The starting design was an antibody Fv set against the DNA-binding transcriptional regulator of the DLP12 prophage of Escherichia coli. All structures and binding outcomes here were predicted by computation, and none was measured.

Target sequence: MLIVYFYQIVNQSLISRCYNLMLSEPGTKWTANKVARYLYISVSTLHRRLASEGVSFQSILDDVRLNNALSAIQTTVKPISEIARENGYKCPSRFTERFHNRFKITPRELRKASRE

Starting design: VH: QVQLVQSGAEVKKPGSSVKVSCKASGYIPTMVYISWVRQAPGQGLEWIGGILLNFGTANYNAKFQGRVTITVDKSTTTAYMELSSLRSEDTAVYFCARSNYSFIGYAMDVWGQGTTVTVSS VL: DIQMTQSPSSLSASVGDRVTITCKASQSISFYLAWYQQKPGKAPKFLIYAASSRASGVPDRFSGSGSGTDFTLTISSLQPEDFATYFCQQSYSTPWTFGQGTKLEIK

Backbone model:
Amino acid sequence: MLIVYFYQIVNQSLISRCYNLMLSEPGTKWTANKVARYLYISVSTLHRRLASEGVSFQSILDDVRLNNALSAIQTTVKPISEIARENGYKCPSRFTERFHNRFKITPRELRKASRE
Amino acid sequence: QVQLVQSGAEVKKPGSSVKVSCKASGYIPTMVYISWVRQAPGQGLEWIGGILLNFGTANYNAKFQGRVTITVDKSTTTAYMELSSLRSEDTAVYFCARSNYSFIGYAMDVWGQGTTVTVSS
Amino acid sequence: DIQMTQSPSSLSASVGDRVTITCKASQSISFYLAWYQQKPGKAPKFLIYAASSRASGVPDRFSGSGSGTDFTLTISSLQPEDFATYFCQQSYSTPWTFGQGTKLEIK
């Protein structure tokens, strides 16, 4: 099946569309305004449609940030505290908790295993 | 693409142990989490624990703590679940399943065929 | 632990019917909810992730909705192959937990 077939966006939820868009440009500081512009809708429409699918934009952005952190831990030598801060976490223990819940490994454990 | 193939059915006596294998084949991403889930006859599904296949980091449902050990053989891409001190209540089909970290919200998107474990005197 | 409660426990329906199955979490799980289909003697089949996103190859007649604690799976026009048991599952926090299942039977 061609990549175009997998791209059958008509069958994807708005959650998946937002998620994949934000992952496609990991260096971008994503906001609801920016995503709404890419989707050619207003910010209020974006929020309303996501809420009808059971989510907030912030919840999707938070998951994207955890994925960016996963990549950075594996591919860079940046301190874990810096990676957490760059991904919107002011509290290191909260970052560790959310990361472990998502990936079933702590940031420190992943960093250690990635360097072996 | 990924397939999970489990070991065959087991008949065990109370107090003994069982070790079920789950071999992953096909493309194996760096972050592959294999969960173990059981289903007693006529009952629902119960998560036992899981393991990161490439890292060997295991997590357990506290209900099974002390009786379950989940391990991996990285060279064969095989996960194992060993349950000790077996009771008749442990009679179930045991499934392994992959959690897909590329999907927001996580789901067990690939399942093994199941391994029937029967505990009887 | 987060308890997942499904309703109804069983349901009889005819081909072409619209059916709705509900799943309630004992606390908020945001959108970390999946749905599975299981036929007798088979492993569960992945249907829905993130509360509302269809897995690859899942027909359009399957849809999921809901947030927080209250979730639904809807089959808009029931087909013969849809008679099975359906489970919801939360992946918000460990231990991951499943609903008790909803058996959908042919009338």

Residues are numbered sequentially along each chain, not by an antibody scheme. Heavy-chain Tyr33 and Asn59 and light-chain Thr94 and Trp96 surrounded target Lys104, in a loop. Heavy-chain Leu52 and Phe55 covered the adjacent target Ile105, while CDR-H3 reached from target Arg102 and Phe103 to Ile15 and Tyr19. Light-chain Phe31 lay against target Val55 and Ser59, and light-chain Tyr32 hydrogen-bonded to target Asp63. Each design was compared with its parent, the best design up to that point.

The heavy-chain Tyr101→Leu design, altered in CDR-H3, was predicted to be strongly affinity-enhancing. Leucine gave up a hydrogen bond to the backbone of target Phe103, but still packed there, kept the backbone bond to target Arg102 and reached target Lys104. Heavy-chain Ser102 and Phe103 gained backbone bonds to target Asn67 and Arg102, respectively, so the smaller side chain may have let the loop settle closer. This design became the parent.

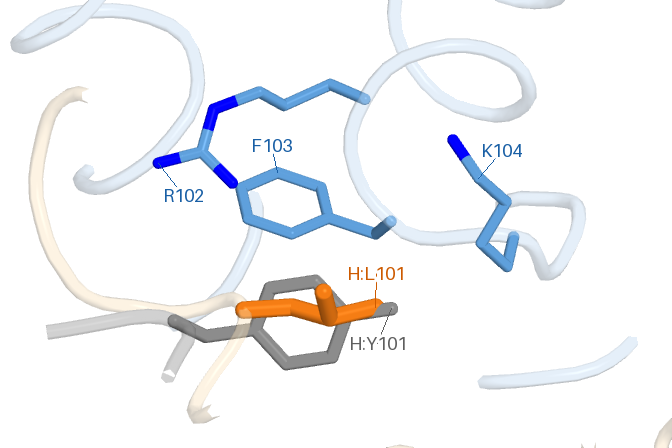
Heavy-chain Tyr101→Leu beside target Arg102, Phe103 and Lys104, with the old side chain gray, the new one orange and target residues blue. These views use one predicted model apiece and draw its polar contacts as dashes; only those that persist from model to model count as bonds in the text.

Under heavy-chain Asn59→Arg, in CDR-H2, predicted binding was severely impaired. Arginine stayed against target Lys104 and added a hydrogen bond to target His100, so the contacts alone did not explain the loss. Placing a positive charge beside a lysine may have cost more than the bond returned.

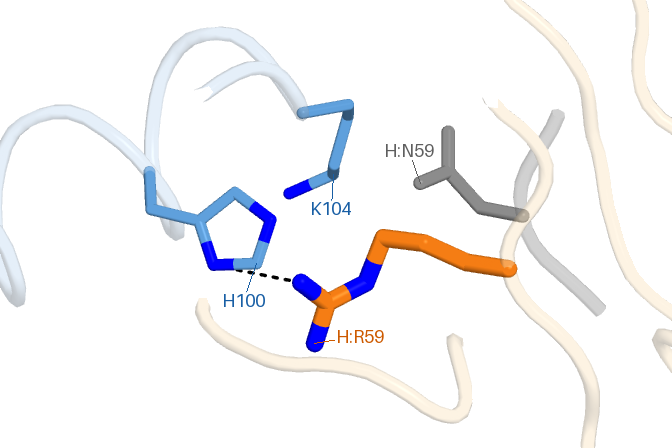
Heavy-chain Asn59→Arg with target His100 and Lys104.

The binder bearing light-chain Tyr32→Gln in CDR-L1 and Tyr49→His in the framework was modelled to engage the target far less tightly than the parent. The hydrogen bond from position 32 to target Asp63 disappeared, as did the glancing contact of position 49 with target Gln12 and Ser16. The pose shifted, and bonds to target Asn67 and Ser13 were lost. Light-chain Tyr32 had more to lose, but the two effects were not separated.

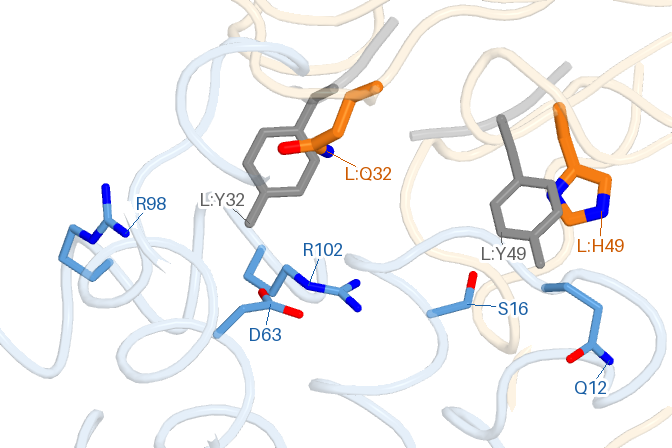
Light-chain Tyr32→Gln and Tyr49→His with target Gln12, Ser16, Asp63 and Arg102.

The form with heavy-chain Ile104→Pro and Tyr106→Ser, both in CDR-H3, was predicted to grip the target about as tightly as the parent. Proline rested on target Tyr19 as isoleucine had, and serine replaced packing against target Arg102 with a hydrogen bond. The light chain gained packing on target Asp63 and Arg102 but lost contacts with target Asn101 and Lys104, perhaps an even trade. The parent was kept.

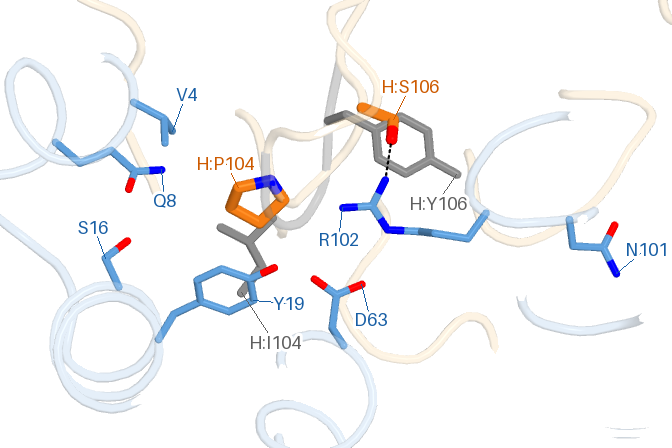
Heavy-chain Ile104→Pro and Tyr106→Ser with target Tyr19, Asp63, Asn101 and Arg102.

Heavy-chain Leu52→Pro, in CDR-H2, was computed to be strongly affinity-lowering. Leucine had packed against target Lys104 and Ile105, whereas proline only grazed the lysine. Light-chain Tyr92 also lost its backbone bond to target Asn101. The compact proline ring probably lacked the reach to cover this nonpolar patch.

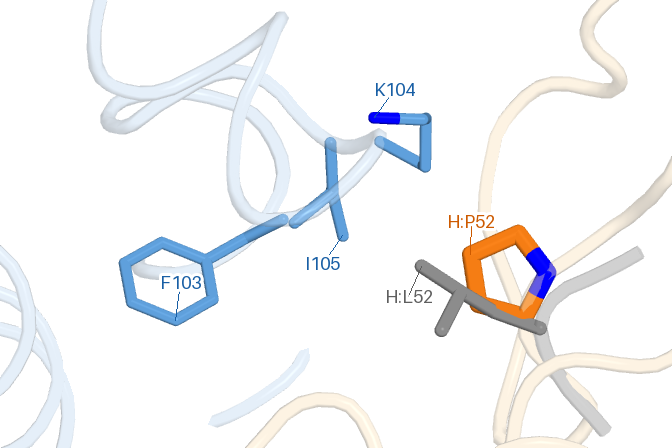
Heavy-chain Leu52→Pro near target Phe103, Lys104 and Ile105.

Modelled binding under light-chain Phe31→Met, in CDR-L1, was impaired. Methionine retained contact with target Val55 and Ile60 but not Ser59. New hydrogen bonds elsewhere, to target Tyr19 and Ser16, did not make up the difference. A flat, rigid ring may cover this surface better than a flexible chain.

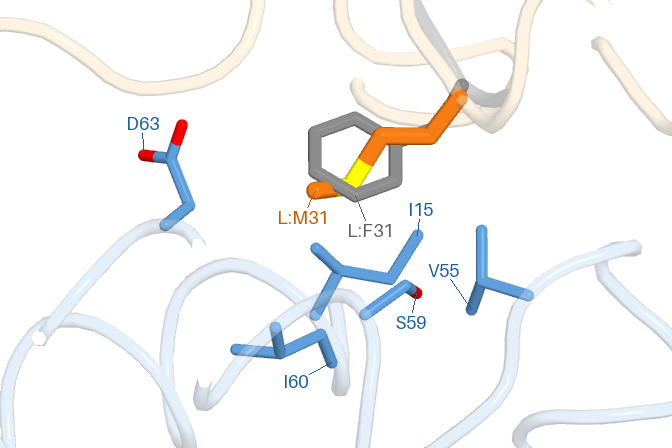
Light-chain Phe31→Met with target Val55, Ser59 and Ile60.

The binder bearing heavy-chain Ile104→Pro alone was expected to engage the target less tightly than the parent. Packing on target Tyr19 persisted and light-chain Tyr32 gained contacts with target Arg102. Target Lys104 acquired a bond from heavy-chain Tyr106 but lost its packing with heavy-chain Leu52. These mixed changes gave no clear cause. Since the same proline had been tolerated alongside heavy-chain Tyr106→Ser, the serine may have offset its cost.

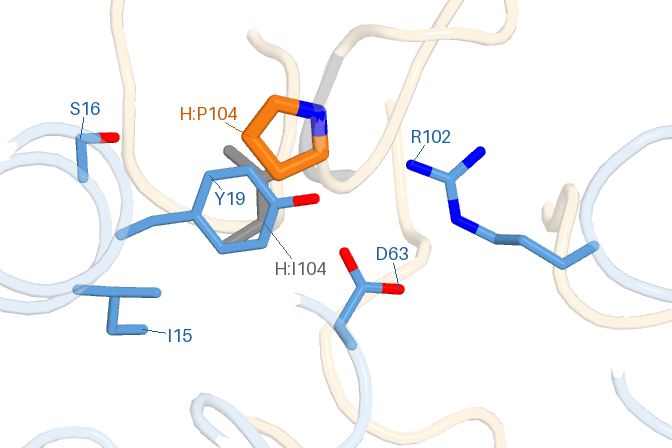
Heavy-chain Ile104→Pro among target Ile15, Tyr19, Asp63 and Arg102.

The light-chain Tyr32→Lys and Ser52→Thr form, altered in CDR-L1 and CDR-L2, was predicted to grip far less tightly. The original residues had hydrogen-bonded to target Asp63 and Glu53, respectively, and neither replacement held a stable contact. Lysine formed no salt bridge with the aspartate despite its complementary charge. Heavy-chain Ser102 also lost its bond to target Asn67. This again suggested a role for the tyrosine, though the threonine could have shared the blame.

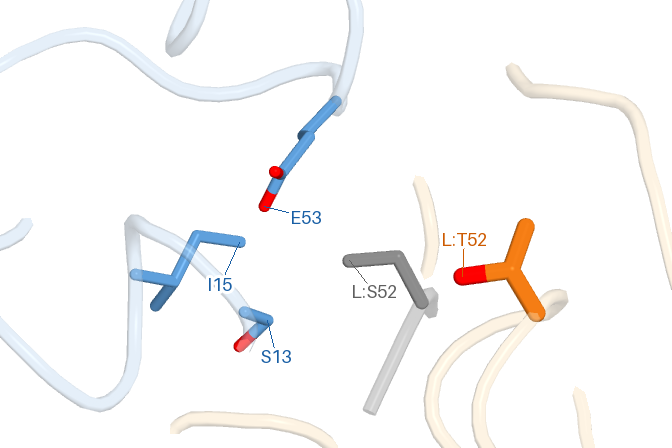
Light-chain Ser52→Thr with target Ser13, Ile15 and Glu53.

The design combining heavy-chain Met31→Leu in CDR-H1 and Ser102→Lys in CDR-H3 was computed to be affinity-lowering. Leucine preserved the packing on target Leu70 and Phe103. Lysine kept the backbone bond to target Asn67 and also leaned on Leu70. Light-chain Tyr92 lost its bond to target Asn101, but the local contacts offered little explanation for the decline.

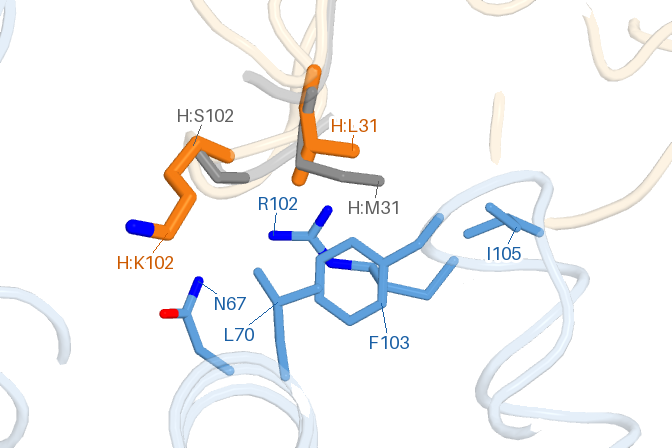
Heavy-chain Met31→Leu and Ser102→Lys with target Asn67, Leu70 and Phe103.

Under light-chain Ser53→Tyr in CDR-L2 and Trp96→Asp in CDR-L3, predicted binding was essentially preserved. Tyrosine traded hydrogen bonds with target Ser13 and Ser16 for packing on Ser13 and Ile15 and a bond to Glu53. Aspartate formed a salt bridge with target Lys104, where tryptophan had packed. Contacts lost elsewhere, with target Lys104, Asn67 and Gly54, may have cancelled any gain. Neither substitution was carried forward.

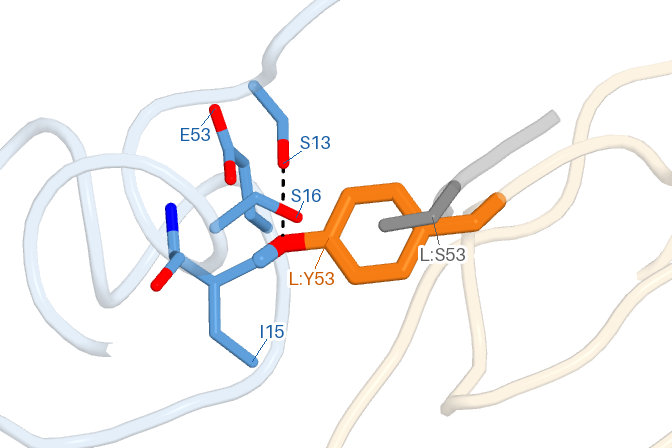
Light-chain Ser53→Tyr with target Ser13, Ile15, Ser16 and Glu53.

The binder bearing heavy-chain Leu101→Pro and light-chain Ser53→Asn was modelled to engage the target much less tightly than the parent. Asparagine maintained the hydrogen bonds to target Ser13 and Ser16. Proline kept the contacts with target Arg102 and Phe103 but no longer reached Lys104. That loss, with a more constrained CDR-H3 backbone, made proline the likelier cause, although it was not tested alone.

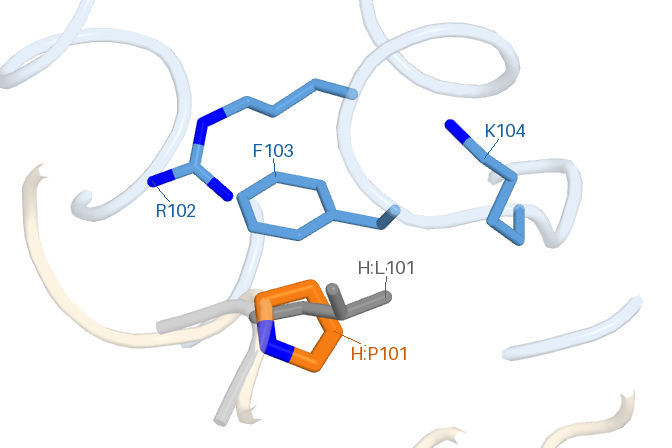
Heavy-chain Leu101→Pro beside target Arg102, Phe103 and Lys104.

The form with heavy-chain Tyr106→Ser and light-chain Ala51→Ile was predicted to grip the target more tightly. Serine again hydrogen-bonded to target Arg102 in place of aromatic packing. In CDR-L2, isoleucine reached target Ile15, a good nonpolar match, where alanine had made no lasting contact. Light-chain Phe31 gained packing on target Ile15 and Asp63, and light-chain Tyr32 bonded to target Arg102, while contacts with target Ser59 and Gly54 fell away. Either substitution could have contributed, and both passed into the new parent.

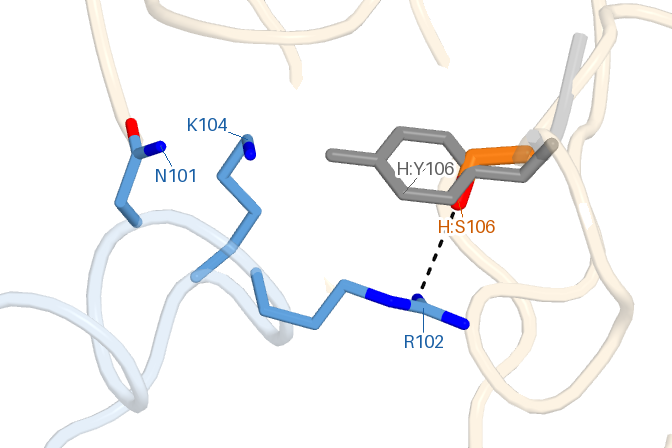
Heavy-chain Tyr106→Ser with target Asn101, Arg102 and Lys104.

The design with heavy-chain Met31→His and light-chain Ser53→Leu was computed to be roughly affinity-preserving. Histidine held target Leu70 but let go of target Phe103, and leucine only brushed target Ser13 and Ser16, which serine had hydrogen-bonded. New CDR-L3 contacts with target Arg98, Asn101 and Lys104 may have compensated. The parent stood.

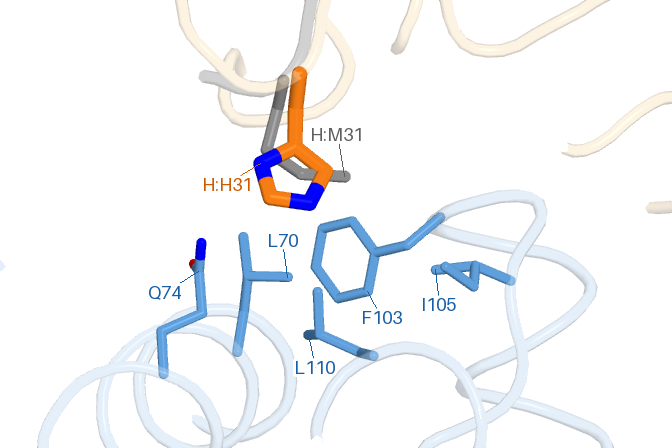
Heavy-chain Met31→His near target Leu70, Gln74 and Phe103.

Modelled binding under heavy-chain Phe103→Gly, in CDR-H3, was preserved. This position bonded to target Arg102 through its backbone, which glycine could do too, so the ring appeared dispensable. Light-chain hydrogen bonds to target Arg102 and Ser13 were lost without evident cost. The substitution was not adopted.

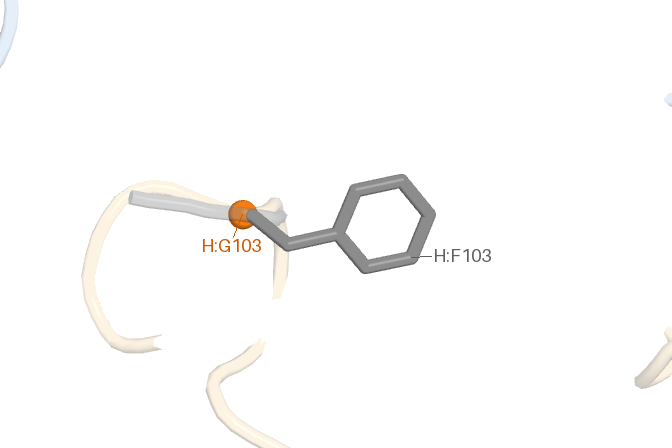
Heavy-chain Phe103→Gly, with no target residue near enough to be drawn.

The binder bearing light-chain Thr94→Asp, in CDR-L3, was expected to engage the target about as tightly as the parent. Packing on target Lys104 became a salt bridge, but light-chain Ile51 left target Ile15 and light-chain Tyr32 lost its bond to target Arg102. Those losses, or the cost of stripping water from the charges, may have absorbed the benefit. The parent was retained.

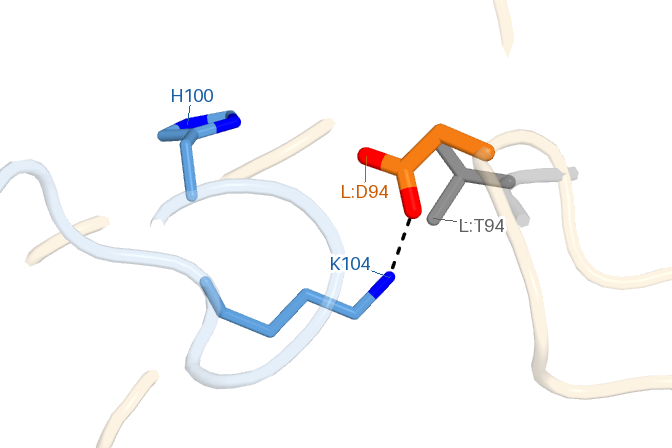
Light-chain Thr94→Asp with target His100 and Lys104.

The form with heavy-chain Thr57→Glu in CDR-H2 and light-chain Tyr92→Asp in CDR-L3 was predicted to grip about as tightly as the parent. Glutamate packed on target Ile105, which threonine had only skimmed, but sat near the like charge of target Glu109, plausibly offsetting the gain. Aspartate kept the backbone bond to target Asn101, which needs no particular side chain. Neither substitution was taken up.

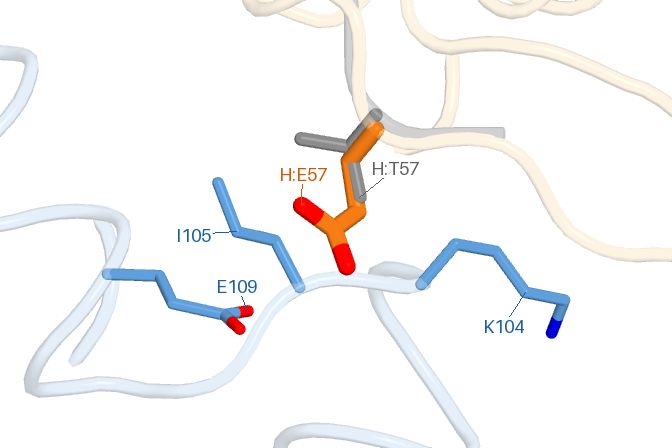
Heavy-chain Thr57→Glu with target Lys104, Ile105 and Glu109.

The best design of the series carried heavy-chain Tyr101→Leu and Tyr106→Ser with light-chain Ala51→Ile. It was predicted to bind far better than the starting design, and its interface was modelled with confidence.

Final design: VH: QVQLVQSGAEVKKPGSSVKVSCKASGYIPTMVYISWVRQAPGQGLEWIGGILLNFGTANYNAKFQGRVTITVDKSTTTAYMELSSLRSEDTAVYFCARSNLSFIGSAMDVWGQGTTVTVSS VL: DIQMTQSPSSLSASVGDRVTITCKASQSISFYLAWYQQKPGKAPKFLIYAISSRASGVPDRFSGSGSGTDFTLTISSLQPEDFATYFCQQSYSTPWTFGQGTKLEIK

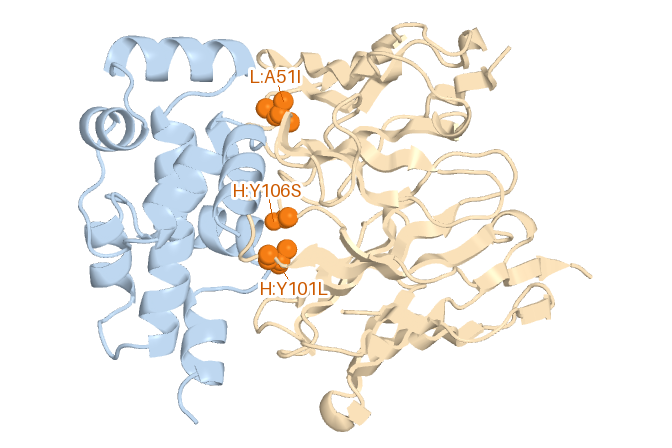
The whole final complex, with the target pale blue, the binder pale orange and side chains that differ from the start as orange spheres.

Taken together, the predictions favored nonpolar cover over target Phe103, Lys104 and Ile105, with leucine at heavy-chain positions 52 and 101 and a CDR-H3 backbone able to bond to target Arg102 and Asn67. On the light chain they favored aromatic Phe31 over target Val55 and Ile60 and, judging from paired substitutions, Tyr32 bonded to target Asp63. A small polar residue at heavy-chain 106, facing target Arg102, was favored together with a branched nonpolar one at light-chain 51, facing target Ile15. Heavy-chain 103 and light-chain 53 appeared more permissive.

The predictions disfavored arginine at heavy-chain 59, beside target Lys104, yet designs with salt bridges to that lysine brought no net gain. They also disfavored proline at heavy-chain 52, probably at 101, and at 104 unless serine occupied 106. Added hydrogen bonds or charge pairs did not reliably improve predicted binding, especially when existing packing was lost along the way.